# Reshaping a nanobody against a peptidase M15C domain

The surface this nanobody covers is mostly helical. Small alanines and greasy side chains lie beside an arginine and a lysine, with a neighboring helix and some loop along the edge. It belongs to a peptidase M15C domain-containing protein.

Target sequence: MINTRDIAALHPIVAAKARAFLESCNAQGIELLVTSTYRDHDSQDALYAQGRSRPGKKVTNAKGGQSFHNWRVAFDVVPLRLGKPVWGTACEDRRLWLRIGAIGKAHGLDWAGDWTRFREYPHFQYTGGRSLADFQAGKGL

Starting nanobody: QVQLVESGGGLVQAGGSLRLSCAASGSDSEIDIAGWYRQAPGKQRELVAAIILKGILNYADSVKGRFTLSRDNAKNTVYLQMNSLKPEDTAVYYCNVFFDLTYWGQGTQVTVSS

Every structure and outcome here is a computer prediction, with nothing measured at the bench. Residues are numbered sequentially along each chain, without an antibody numbering scheme. A script picks the changes, and each mutant is made from and compared with the baseline, the best design so far.

## Leucine 101 to glycine, threonine 102 to aspartate

In the binder's third loop, CDR3, Leu101 grazes the target's Leu98 and Thr102 grazes its Lys105. Swapped into the baseline, these changes leave predicted binding about the same.

Asp102 forms a salt bridge with Lys105 but also sits near the target's Asp114, whose like charge may offset the benefit. Gly101 has no lasting contact.

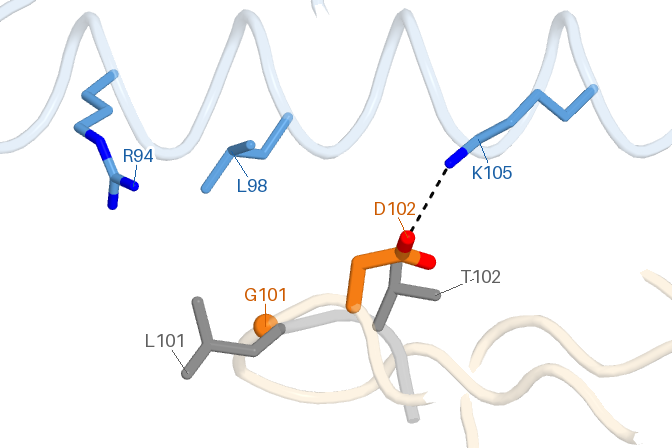
Leucine 101 to glycine and threonine 102 to aspartate near target Arg94, Leu98 and Lys105, with old side chains gray, new ones orange and target residues blue. The close-ups each come from a single predicted structure, whose polar contacts are dashed; the text goes by what most predictions agree on, which may be fewer bonds.

## Alanine 50 to lysine, asparagine 58 to aspartate

Both CDR2 residues meet the target's Ala106: Ala50 rests against it, and Asn58 hydrogen-bonds to its backbone. The mutant's modelled engagement fades.

The binder shifts, Asp58 loses the hydrogen bond, and Lys50 lands near the target's Lys105. Repulsion and crowding are plausible causes.

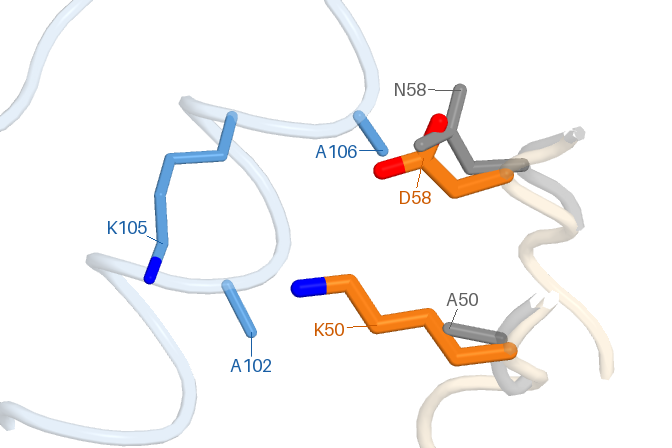
Alanine 50 to lysine and asparagine 58 to aspartate near target Ala102, Lys105 and Ala106, with the old binder laid onto the new pose.

## Isoleucine 33 to valine, leucine 57 to lysine

Ile33, in CDR1, leans on the target's Ala102 and Ile103, while Leu57, in CDR2, has no regular partner. The predicted interaction benefits, and this mutant becomes the baseline.

Val33 keeps only Ala102, Lys57 stays unengaged, and the binder's Ile52 gains contact with target Ala106. A smaller side chain may let the loops settle, though either change could be responsible.

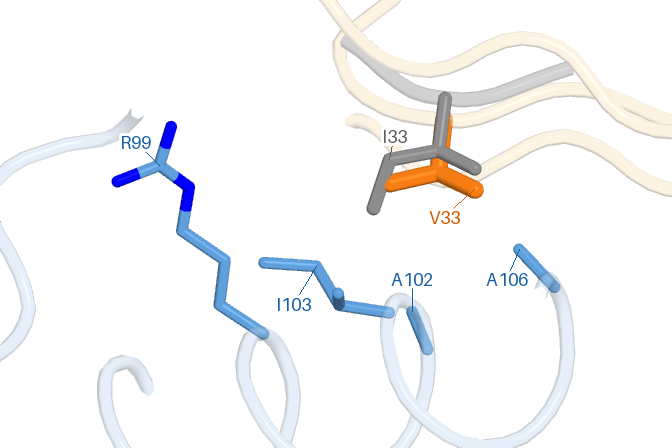
Isoleucine 33 to valine near target Arg99, Ala102, Ile103 and Ala106.

## Isoleucine 56 to leucine, asparagine 58 to glutamine

Ile56, in CDR2, touches the target's Ser24, and Asn58 bonds to the Ala106 backbone. This mutant shows a large loss of predicted affinity.

Leu56 loses Ser24, and the longer Gln58 trades the hydrogen bond for contact with target His107. Even chemically similar replacements can apparently have the wrong reach.

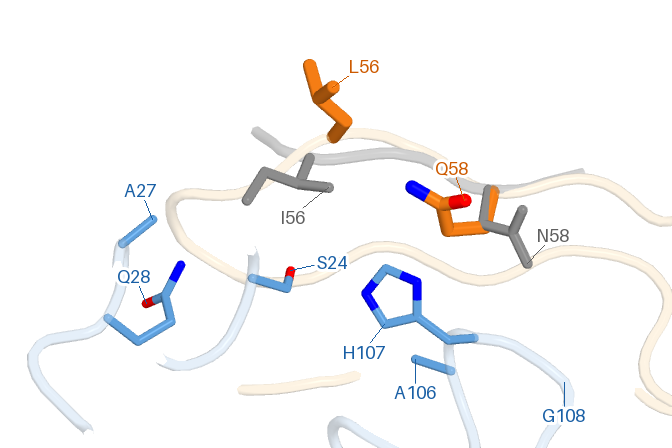
Isoleucine 56 to leucine and asparagine 58 to glutamine near target Ser24, Ala27, Gln28, Ala106, His107 and Gly108.

## Lysine 54 to leucine, asparagine 58 to aspartate

Lys54, in CDR2, hydrogen-bonds to the backbone of target Ala27 and lies along Gln28, while Asn58 holds Ala106. Against the baseline, predicted binding is far weaker.

No reliable placement emerges. Neither new side chain can donate a hydrogen bond, which may matter.

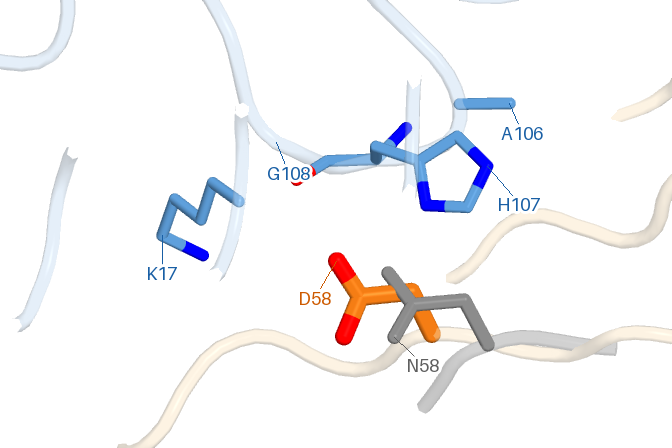
Asparagine 58 to aspartate near target Lys17, Ala106, His107 and Gly108.

## Asparagine 58 to glycine, phenylalanine 98 to leucine

Asn58 supplies its hydrogen bond, and Phe98, in CDR3, covers the target's Leu98, Arg99 and Ala102. According to the prediction, the mutant is much worse at holding the target.

Its position is uncertain, perhaps because two separate footholds shrink at once.

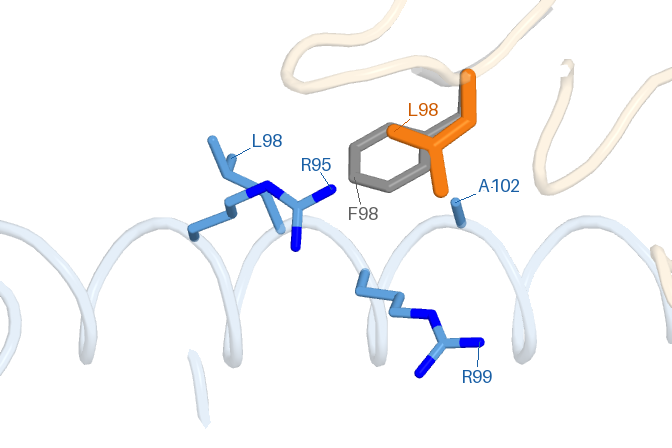
Phenylalanine 98 to leucine near target Arg95, Leu98, Arg99 and Ala102, with the mutant laid onto the earlier pose.

## Isoleucine 52 to valine, phenylalanine 99 to asparagine

Ile52, in CDR2, contacts target Gln28 and Ala106; Phe99, in CDR3, makes no consistent contact. These changes do not appreciably alter computed binding.

Val52 gives up Ala106, keeps Gln28 and adds target Ser24 and Ile103, while Asn99 remains uninvolved. Another branched, greasy side chain seems to serve here.

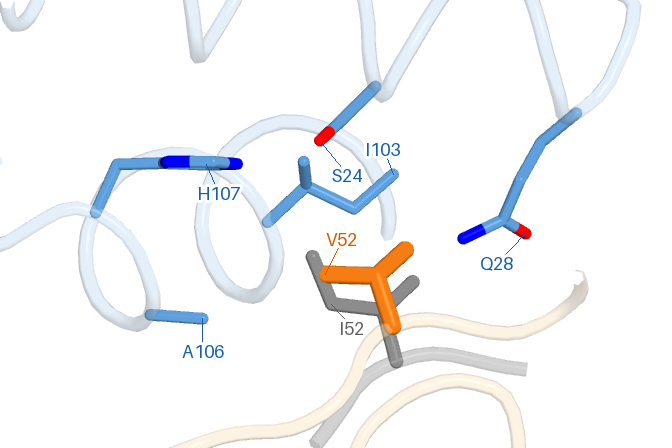
Isoleucine 52 to valine near target Ser24, Gln28, Ile103, Ala106 and His107.

## Aspartate 32 to glutamate, threonine 102 to glutamate

Asp32, in CDR1, forms a salt bridge with target Arg99, and Thr102 brushes Lys105. Modelled engagement intensifies, making this the new baseline.

Glu32 keeps its bridge, and Glu102 adds one to Lys105 despite the nearby target Asp114. Since aspartate also bridges from both positions, glutamate's extra reach may give a more comfortable geometry at one or both.

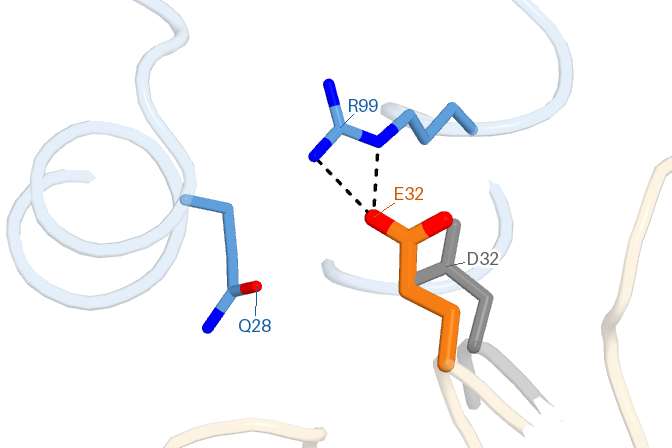
Aspartate 32 to glutamate near target Gln28 and Arg99.

## Lysine 54 to glutamate, phenylalanine 98 to leucine

Lys54 now rests against target Ala27 and Gln28, and Phe98 spans Leu98, Arg99 and Ala102. The predicted interaction suffers badly.

Glu54 keeps both neighbors, but the leucine no longer reaches the target's Leu98. Lost hydrophobic coverage could explain this, though the charge reversal may contribute.

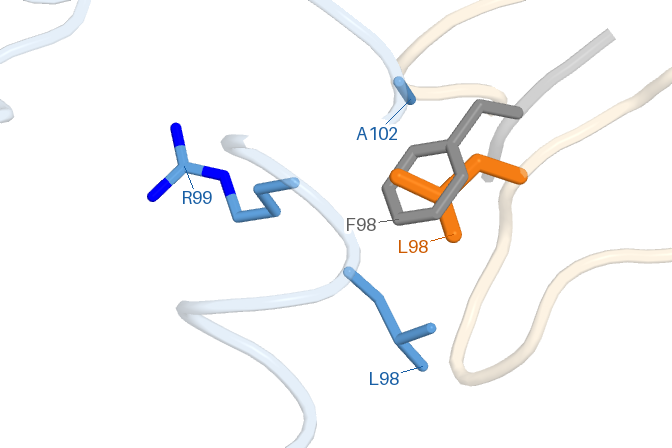
Phenylalanine 98 to leucine near target Leu98, Arg99 and Ala102.

## Isoleucine 56 to arginine, asparagine 58 to valine

Ile56 sits against target Ser24, and Asn58 bonds to Ala106. The mutant shows essentially no change in predicted affinity, so the baseline stays.

Arg56 forms a salt bridge with target Glu23, and both new residues touch His107. The hydrogen bond from position 58 thus looks replaceable, perhaps because the new contacts compensate.

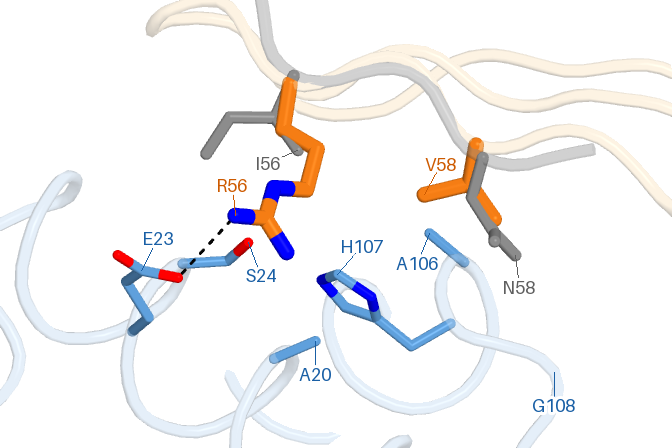
Isoleucine 56 to arginine and asparagine 58 to valine near target Ala20, Glu23, Ser24, Ala106, His107 and Gly108.

## Phenylalanine 98 to leucine, glutamate 102 to aspartate

Phe98 lies across the target helix, and Glu102 pairs with Lys105. Compared with the baseline, computed binding is weaker.

Both replacements keep the same partners, but CDR2 slips from target Ser24 and Gln28, while the framework gains contacts. Shorter side chains may tilt the binder.

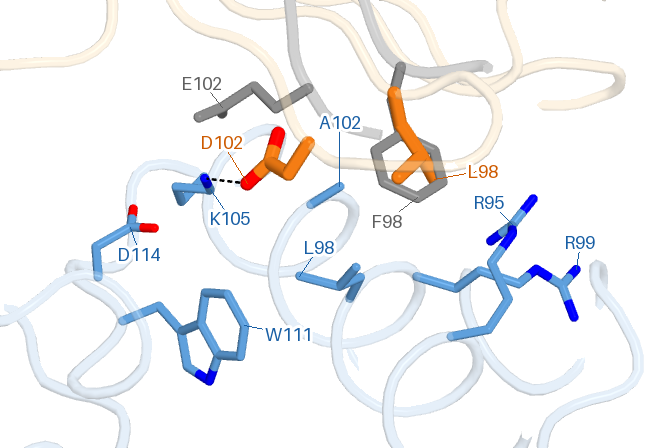
Phenylalanine 98 to leucine and glutamate 102 to aspartate near target Arg95, Leu98, Arg99, Ala102, Lys105, Trp111 and Asp114.

## Glutamate 32 to arginine, phenylalanine 98 to tryptophan

Both original residues engage target Arg99, Glu32 by charge and Phe98 by close contact. The prediction makes this mutant far worse at gripping the target.

It finds no convincing position. Arg32 would face a like charge, and tryptophan may be too bulky.

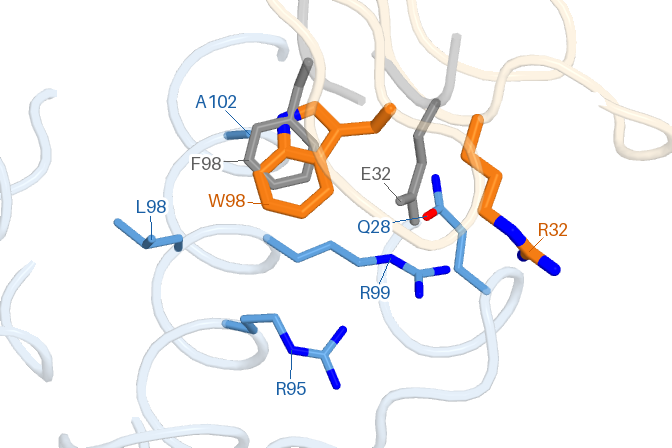
Glutamate 32 to arginine and phenylalanine 98 to tryptophan near target Gln28, Arg95, Leu98, Arg99 and Ala102.

## Phenylalanine 98 to valine, leucine 101 to glutamine

Phe98 covers its helical patch, and Leu101 skims target Arg94 and Leu98. Together, the changes severely impair predicted binding.

Val98 only just reaches target Ala102, Gln101 disengages, and CDR1 and CDR2 lose contacts too. Valine is probably too short to replace the ring.

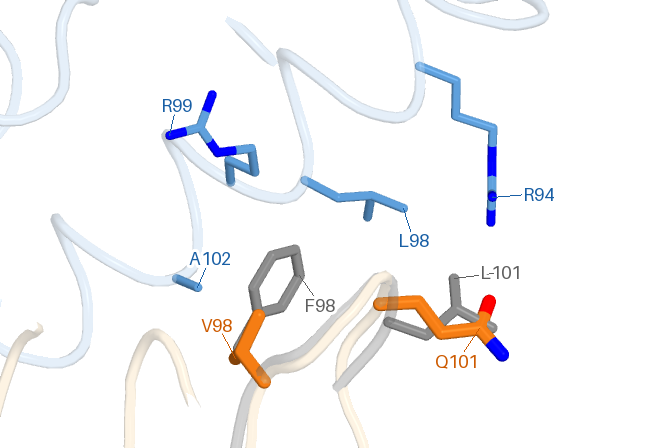
Phenylalanine 98 to valine and leucine 101 to glutamine near target Arg94, Leu98, Arg99 and Ala102.

## Glutamate 32 to aspartate, valine 33 to proline

Glu32 pairs with target Arg99, and Val33 touches Ala102. Engagement is expected to fade.

Asp32 trades the salt bridge for hydrogen bonds to Gln28 and, through backbone, Arg99. Pro33 adds target Ile103 and Ala106, but CDR2 loses its hold on Ser24 and Gln28. Aspartate bridged well enough earlier, so proline may be reshaping the loop.

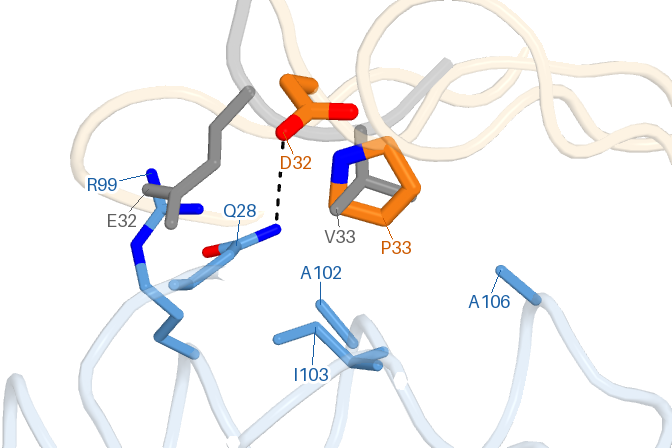
Glutamate 32 to aspartate and valine 33 to proline near target Gln28, Arg99, Ala102, Ile103 and Ala106.

## Alanine 50 to tyrosine, glutamate 102 to leucine

Ala50 meets target Ala106, and Glu102 bridges to Lys105. The modelled interaction suffers greatly.

No dependable arrangement appears. Leucine cannot form the bridge, and tyrosine likely overfills the space where two alanines met.

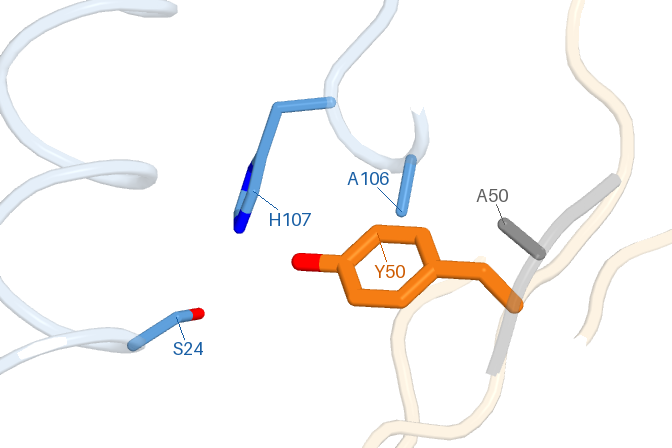
Alanine 50 to tyrosine near target Ser24, Ala106 and His107.

## Leucine 53 to glycine, glycine 55 to asparagine

In CDR2, Leu53 lightly touches target Gln28, and Gly55 has no steady partner. The mutant shows a gain in predicted affinity and becomes the baseline.

Neither new residue adds a contact, but the binder's Ile52 gains target Ile103 as Lys54 releases Gln28. Moving the flexible glycine may help the loop turn, though contacts alone say little here.

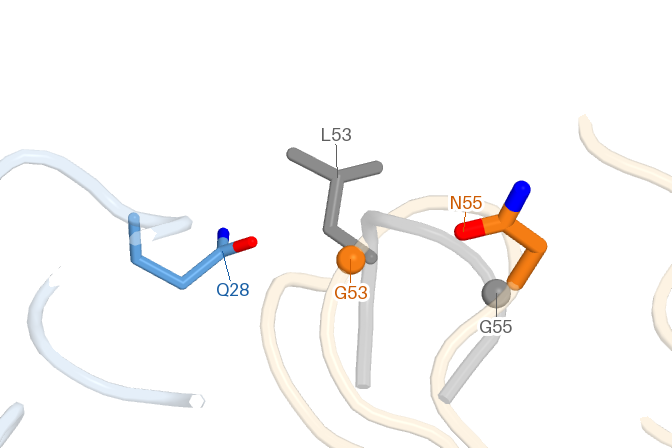
Leucine 53 to glycine and glycine 55 to asparagine near target Gln28.

## Isoleucine 52 to asparagine, leucine 101 to valine

Ile52 now nestles among target Gln28, Ile103, Ala106 and His107, while Leu101 grazes the target's Leu98. Against the baseline, predicted binding is much weaker.

The binder cannot be placed with confidence. With valine tolerated earlier at position 52, the likelier cause is polar asparagine in a largely greasy spot.

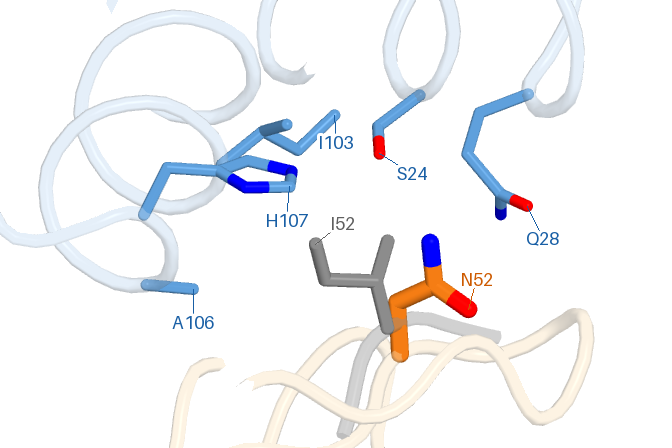
Isoleucine 52 to asparagine near target Ser24, Gln28, Ile103, Ala106 and His107, with the mutant laid onto the earlier pose.

## What this target wants

The best design carries Glu32, Val33, Gly53, Asn55, Lys57 and Glu102. It is predicted to bind far better than the start, with a confidently modelled interface.

Final nanobody: QVQLVESGGGLVQAGGSLRLSCAASGSDSEIEVAGWYRQAPGKQRELVAAIIGKNIKNYADSVKGRFTLSRDNAKNTVYLQMNSLKPEDTAVYYCNVFFDLEYWGQGTQVTVSS

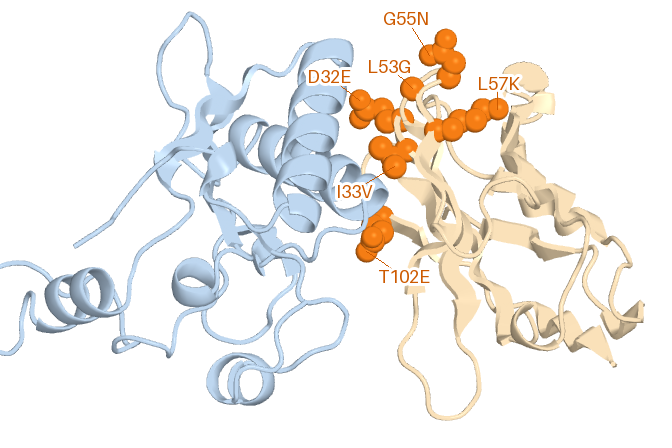
The final complex, with the target pale blue, the binder pale orange and side chains that differ from the start as orange spheres.

Because the changes come in pairs, individual preferences are inferences. The predictions favor a hydrophobic center on the binder: Phe98 over target Leu98, Arg99 and Ala102, Val33 against Ala102, little Ala50 and framework Leu47 against Ala106, and isoleucine or valine at position 52. They favor acids around it, with Glu32 facing Arg99 and Glu102 facing Lys105.

In CDR2, they favor the Gly53 and Asn55 pair, with Ile56 against target Ser24 and Asn58 bonded to the Ala106 backbone, although Arg56 with Val58 does about as well.

They disfavor bulk at position 50, a polar residue at 52, positive charge at 32, proline at 33, and leucine or glutamate at 54. Above all, they argue for keeping Phe98, since every mutant that replaces it fares worse.